# Editing a minibinder against methylated-DNA--[protein]-cysteine S-methyltransferase

The target is methylated-DNA--[protein]-cysteine S-methyltransferase.

Target sequence: MKKITEFQKLVYKETKKIPYGKVSTYAQIAKNIGNPKASRAVGNALNINPFAPVVPCHRVVRTGGKIGGFASGEKEKIIILKKEGVLVRQGKIVDFTKVFFKKKIK

Starting binder sequence: QRRLSPSMRRLLRALRRRVRRSPGFRDIRRELRRSGLPDDYADILADGVEEIRDPDAAVALLRIALRRIAAQ

Here is the predicted structure of the unmutated complex.
Amino acid sequence: MKKITEFQKLVYKETKKIPYGKVSTYAQIAKNIGNPKASRAVGNALNINPFAPVVPCHRVVRTGGKIGGFASGEKEKIIILKKEGVLVRQGKIVDFTKVFFKKKIK
Amino acid sequence: QRRLSPSMRRLLRALRRRVRRSPGFRDIRRELRRSGLPDDYADILADGVEEIRDPDAAVALLRIALRRIAAQ
């Protein structure tokens, strides 16, 4: 079994907080873990996520609700999101602000 | 066609029995840690299903994740 880096652990800990039927973004996860410039690295960590779907990487999308590029699993990601009640049209989440999960801040 | 090891199959059966007997999921972390998984894997999985109220749903998600880990 592959070693899980400390960066991966931070990403997965934040990603697991995203509830069923909600989404977040790579940029928001990067911000939440204290490294707002690390959006691409967050994407890489989620692409190799061995804990899917317990760690729900399908709920992480691009800024503005764009599902993202082709990356393996894009079609599957859309299917799972639709089953969770998240509407997707032309590679973009419908009513993104309604399904965008904000980390609860005190 | 992803096949779980005999130890992982025993783990899933044990989790299903414990979950059905107790509506709380307090023992899931202990069972995962005793399964032969590295502790960080077990903790990430346990944390990921912690808030799932339906025990069958929690076990179903764990089964999928354990199959992915086994395919690594």

All structures and outcomes here are computed predictions about the binding interface, not measurements.

## I44Q/L61Y/L62A/I64T

In the starting binder, I44 on helix 3 rests against target F51. On helix 4, L61 and I64 lie against target P53, and L62 grazes target V54. The predicted hold after I44Q/L61Y/L62A/I64T is neither tighter nor looser, so the starting design remains the parent sequence.

Q44 still meets F51, and Y61 reaches F51 and V54, but A62, T64 and the unedited L45 make no lasting contact. Gains and losses may cancel.

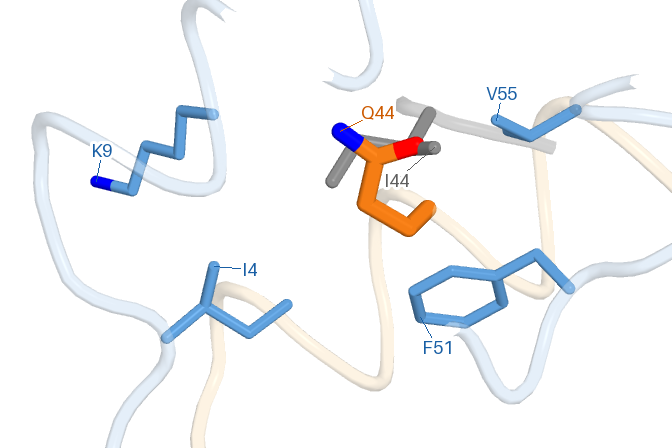
I44Q near target I4, K9, F51 and V55, with the old side chain gray, the new one orange and target residues blue. Each close-up shows one of several predicted models, with close polar atoms joined by dashes; only those that persist from model to model count as bonds in the text.

## G48F/V49Y/L61M

On helix 3, G48 brushes target K16 and V54, and V49 sits against V54. L61 touches target P53. With G48F/V49Y/L61M introduced, the predicted affinity falls sharply, and the edits are dropped.

The mutant has no reliable bound arrangement. Two aromatic rings in place of small residues probably crowd the surface around V54.

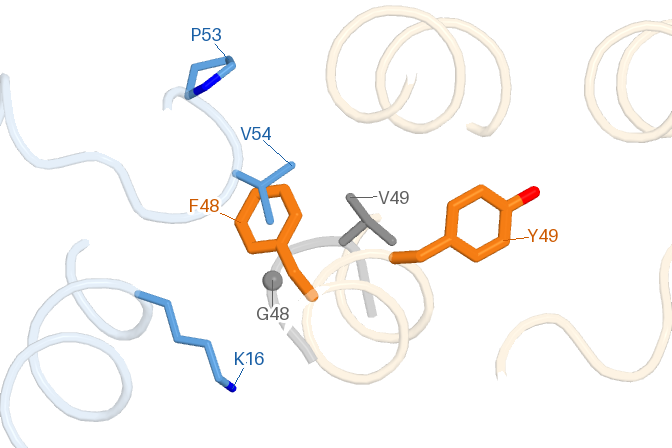
G48F and V49Y beside target K16, P53 and V54.

## E51R/A57R/L61A

Binder E51 on helix 3 and A57 on helix 4 make no lasting contact, while L61 meets target P53. The E51R/A57R/L61A mutant is predicted to bind more strongly and becomes the parent sequence.

R51 lies along target K16 and K17, R57 reaches target Y20, and A61 still touches P53. Binder D47 also forms a salt bridge with K16. Arginine's long chain can lie against a lysine despite their like charges, so a wider contact area may explain the gain, though no single edit can be credited.

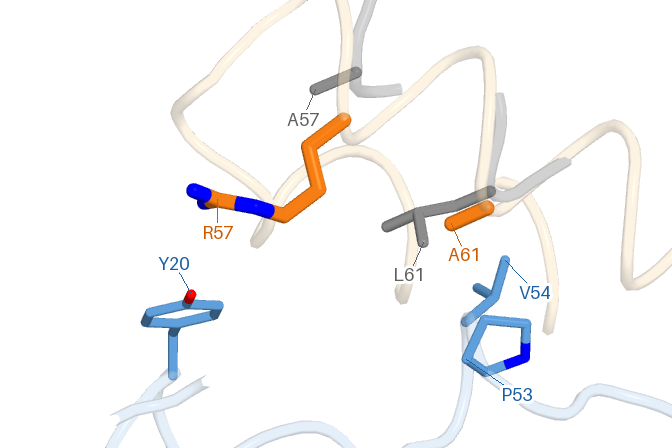
L61A and A57R with target Y20, P53 and V54.

## S22P/A70R

Neither S22, in a loop, nor A70, on helix 4, has a steady partner on the target. With S22P/A70R, the binder is predicted to grip the target better, and both edits are carried forward.

The new residues also stay clear of the target. Binder D40 even loses its salt bridge to target K9, while D47 and R51 lie less closely against K16 and K17. The contacts do not explain the gain, although proline might stiffen the loop.

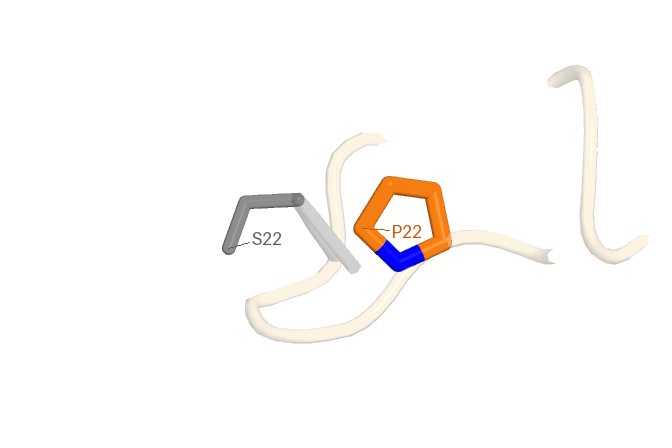
S22P, with the old binder laid onto the new pose and no target residue near enough to draw.

## L45N/A65I

L45 on helix 3 and A65 on helix 4 both press against target F51 and V54. After L45N/A65I, the predicted affinity is much lower, and the parent sequence stands.

No convincing complex emerges. Asparagine brings a polar amide to a hydrophobic patch, and isoleucine adds bulk where alanine already fits. Either could spoil the packing.

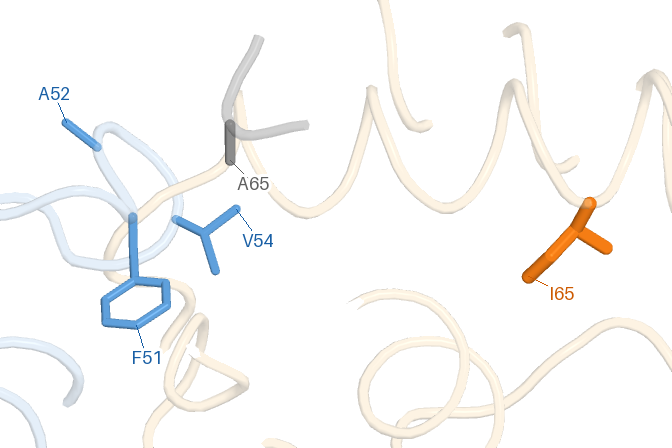
A65I laid onto the earlier design's pose, beside target F51, A52 and V54.

## L37I/I44P/I64V

Loop residue L37 touches target M1, I44 touches target F51, and I64 touches target P53. For L37I/I44P/I64V, predicted binding is far lower, and the mutant is set aside.

P44 and V64 keep their partners, but I37 only skims M1, and binder A61 loses target V54. Binder R57 also comes near the like-charged target R59. Proline lacks the backbone NH that helices use for hydrogen bonding, so distortion of helix 3 is a plausible cause.

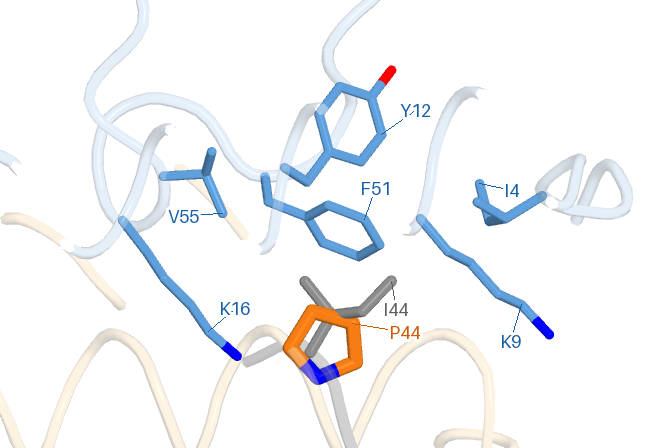
I44P among target I4, K9, Y12, K16, F51 and V55.

## L37M/A61R/I69D

L37 contacts target M1, and A61 lies against target P53 and V54. I69, on helix 4, nestles among target M1, P50 and F51. The edits L37M/A61R/I69D give a much looser predicted hold and are not kept.

The model cannot place this binder with confidence. Both R61 and D69 put charges against nonpolar groups, which offer little in return for the water a charge must shed.

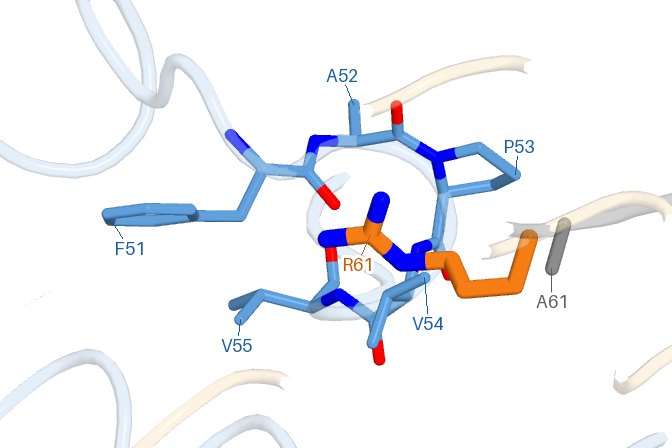
A61R laid onto the earlier design's pose, near target F51, A52, P53, V54 and V55.

## Y41Q/V49Y/A61R/I64Y

Y41 on helix 3 touches target M1, K2, I4 and F51 and hydrogen-bonds to the K2 backbone. V49, A61 and I64 cover target P53 and V54 between them. With Y41Q/V49Y/A61R/I64Y introduced, the predicted affinity drops steeply, leaving the parent sequence unchanged.

The binding mode is uncertain. Glutamine probably cannot replace the tyrosine's broad face, while three larger residues may crowd P53 and V54.

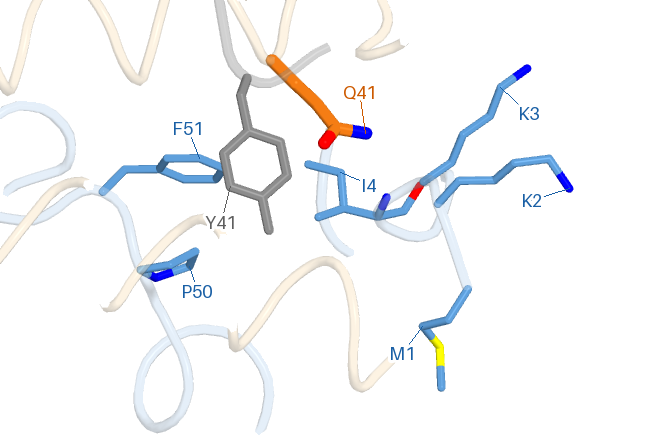
Y41Q with target M1, K2, K3, I4, P50 and F51.

## P38Y/D47Y

Loop residue P38 rests on target M1, and D47 on helix 3 forms a salt bridge with target K16. The P38Y/D47Y mutant is expected to bind less strongly and is discarded.

Each tyrosine touches the same partner as its predecessor, but Y47 cannot pair charges with K16. That loss, or the loss of proline's rigidity, may outweigh new contacts such as a hydrogen bond from binder R51 to the K16 backbone.

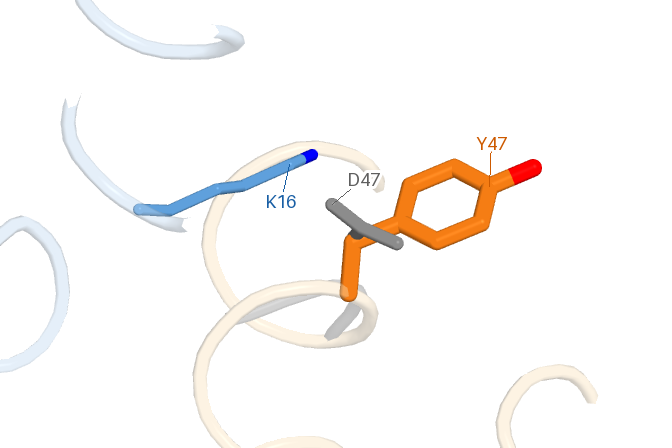
D47Y beside target K16.

## L62I/I64Y/R68K/I69Y

Along helix 4, L62 grazes target V54, I64 meets P53, R68 lies on A52, and I69 contacts M1, P50 and F51. With L62I/I64Y/R68K/I69Y, the binder is predicted to grip far worse, so the parent sequence is retained.

No dependable pose is found. The two tyrosines may be too large for this closely fitted face, though the subtler edits could also contribute.

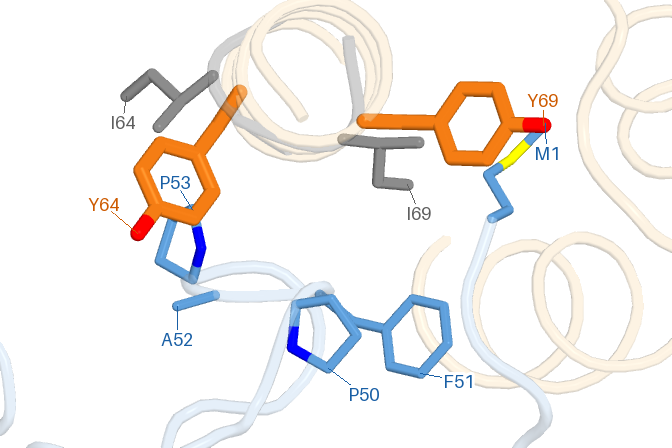
I69Y and I64Y laid onto the earlier design's pose, with target M1, P50, F51, A52 and P53.

## D40E/I44M/I64M/Q72H

D40 on helix 3 touches target I4, I44 meets target F51, and I64 meets target P53. The terminal Q72 brushes target M1, K2 and P50. After D40E/I44M/I64M/Q72H, the predicted affinity is lower, and the edits are left behind.

E40 adds a hydrogen bond to the I4 backbone and a salt bridge to target K9. M44 spreads across target Y12, K16, F51 and V55, M64 keeps P53, and H72 has no stable contact. These richer contacts do not account for the decline, though flexible side chains may be costly to fix in place.

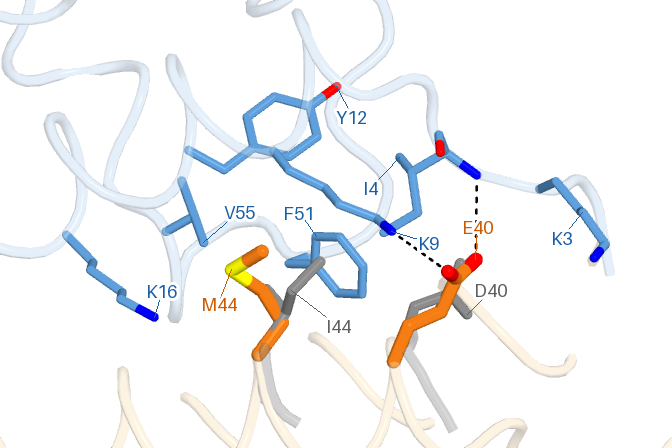
I44M and D40E with target K3, I4, K9, Y12, K16, F51 and V55.

## R57A/A61E

R57 lies against target Y20, and A61 against target P53 and V54. For R57A/A61E, predicted binding is lower, and the parent sequence stays.

A57 gives up Y20, and E61 touches P53 but not V54. Binder D47 and R51 regain their packing on target K16 and K17. Either the missing Y20 contact or a carboxylate beside a nonpolar patch could be responsible.

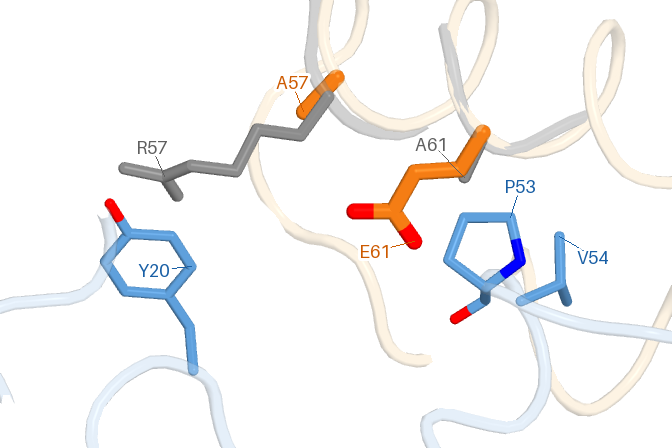
A61E and R57A near target Y20, P53 and V54.

## A14S/V19A/R57A/R63E

A14 on helix 1, V19 in a loop and R63 on helix 4 have no steady target contacts, whereas R57 touches target Y20. The edits A14S/V19A/R57A/R63E give a tighter predicted hold, and this mutant becomes the parent sequence.

None of the new residues holds the target directly. Binder D47 and R51 again settle against target K16 and K17, and Q72 gains target K2, although A61 loses V54. The benefit seems indirect. Since R57A appears here too, Y20 looks dispensable, making A61E the likelier culprit in the previous mutant.

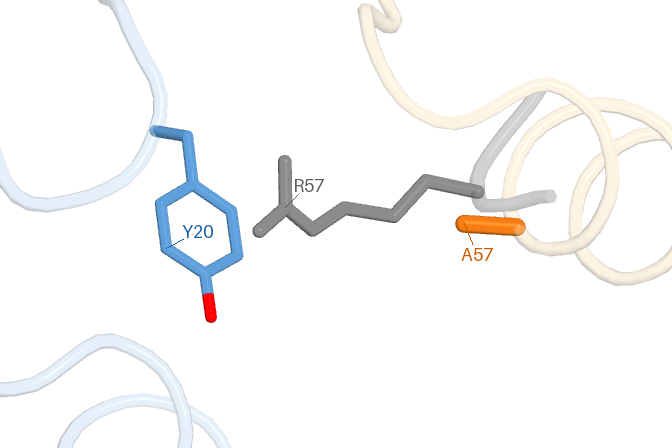
R57A beside target Y20.

## G48T/R51Q/R68N

G48 skims target K16 and V54, and R51 lies along target K16 and K17. R68 rests on target A52 and hydrogen-bonds to its backbone. With G48T/R51Q/R68N introduced, the predicted affinity falls a long way, and none of the edits is kept.

T48 now presses on K16 and V54, but Q51 scarcely reaches K16, and binder D47 no longer packs there. N68 keeps only the hydrogen bond. The shorter amides probably sacrifice contact area, and threonine may wedge helix 3 outward.

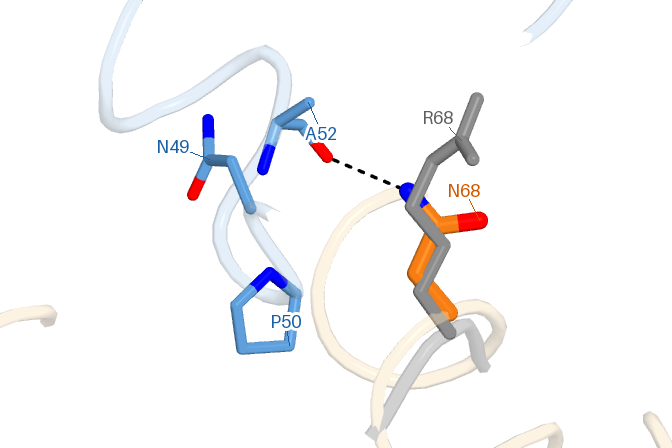
R68N with target N49, P50 and A52.

## D43N/L45K/V49K/R51K

On helix 3, D43 has no lasting partner, L45 contacts target F51 and V54, V49 contacts V54, and R51 meets target K16 and K17. The D43N/L45K/V49K/R51K mutant is predicted to bind much less strongly and is dropped.

It lacks a credible docked position. Lysines at 45 and 49 would bury charge against a hydrophobic patch, and the more positive helix may repel the nearby target lysines.

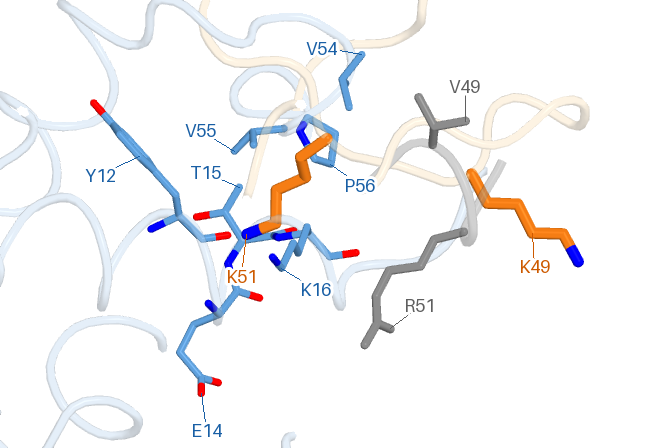
R51K and V49K laid onto the earlier design's pose, with target Y12, E14, T15, K16, V54, V55 and P56.

## Y41L/G48R/I69F

Y41 touches target M1, I4 and F51 and hydrogen-bonds to the target K2 backbone. G48 lies close to target K16 and V54, and I69 fits among target M1, P50 and F51. With Y41L/G48R/I69F, the modelled grip is far worse, and the parent sequence stands.

No trustworthy complex is predicted. Leucine has no side-chain hydrogen-bonding group, while R48 and F69 add bulk where space appears limited. R48 also brings a positive charge toward K16.

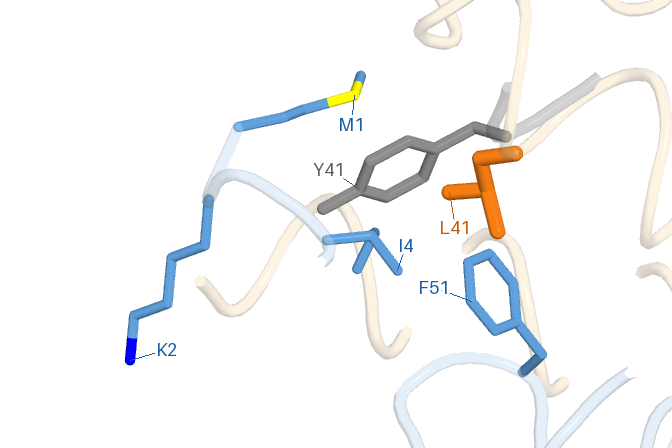
Y41L laid onto the earlier design's pose, beside target M1, K2, I4 and F51.

## R51E/I52T

Binder R51 lies along target K16 and K17, while the adjacent loop residue I52 makes no steady contact. After R51E/I52T, the predicted affinity is lower, and the edits are discarded.

Neither new residue engages the target, and binder Q72 loses target K2. Glutamate might seem the natural partner for lysines, but arginine's reach appears more useful here. I52T could also alter the binder's own packing.

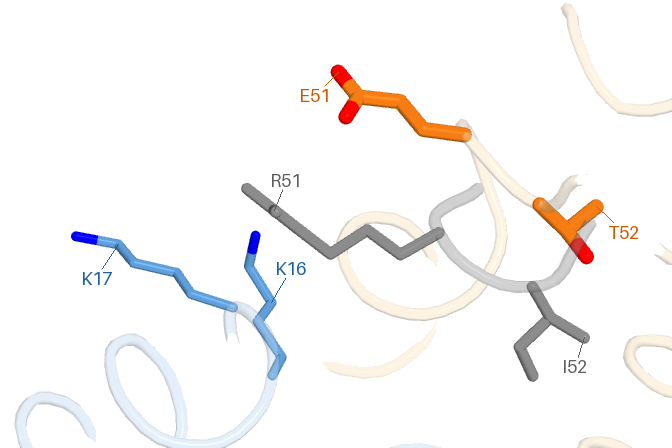
R51E and I52T near target K16 and K17.

## Y41N/L45V/Q72W

Y41 spans target M1, I4 and F51 and hydrogen-bonds to the target K2 backbone. L45 covers target F51 and V54, and Q72 touches K2. For Y41N/L45V/Q72W, predicted binding is much lower, and the parent sequence is retained.

N41 keeps the hydrogen bond and F51 but loses M1 and I4, while V45 loses V54. W72 adds a backbone hydrogen bond to K2 and contacts with I4 and target P50. These peripheral gains apparently cannot offset thinner packing at the centre.

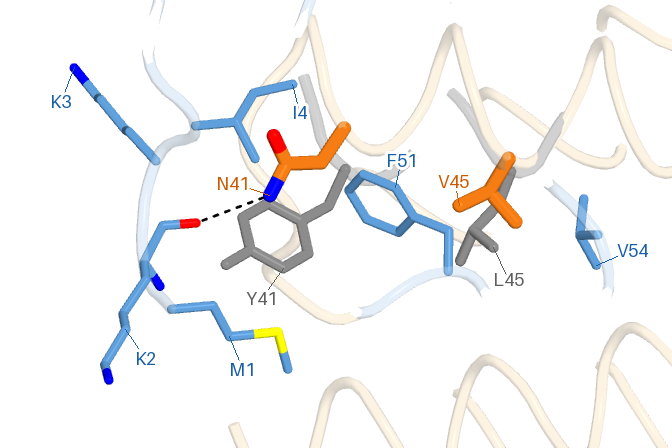
Y41N and L45V with target M1, K2, K3, I4, F51 and V54.

## What the target wants from a binder

The best design carries A14S/V19A/S22P/E51R/L61A/R63E/A70R, with position 57 back to alanine. It is predicted to bind far better than the starting sequence, with a confidently modelled interface.

Final binder sequence: QRRLSPSMRRLLRSLRRRARRPPGFRDIRRELRRSGLPDDYADILADGVERIRDPDAAVAALEIALRRIRAQ

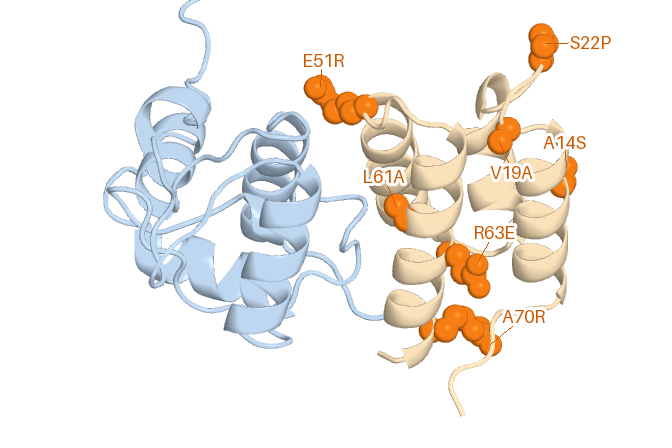
The final complex, with the target pale blue, the binder pale orange and side chains that differ from the start as orange spheres.

Every mutant combines edits, so preferences at single positions are inferences. The predictions favor a close hydrophobic fit to the target loop from P50 to V54, supplied by binder L45, V49, A65 and I69 and flanked by I44, A61 and I64. They also favor tyrosine at binder position 41, which joins broad packing on target M1, I4 and F51 to a backbone hydrogen bond. Binder L37 and P38 cover M1, and glycine at 48 appears to let helix 3 approach closely.

Around this centre, the predictions favor acidic D40 and D47 opposite target K9 and K16, and long arginines at binder positions 51 and 68, lying against target K16/K17 and A52 respectively.

They disfavor charges on the hydrophobic patch, proline within helix 3, smaller residues at binder positions 41 and 45, and extra bulk at 48, 49, 65 and 69. Positions 44, 61 and 64 seem to allow some uncharged alternatives. Added contacts alone do not ensure better predicted binding, and edits away from the interface can improve it.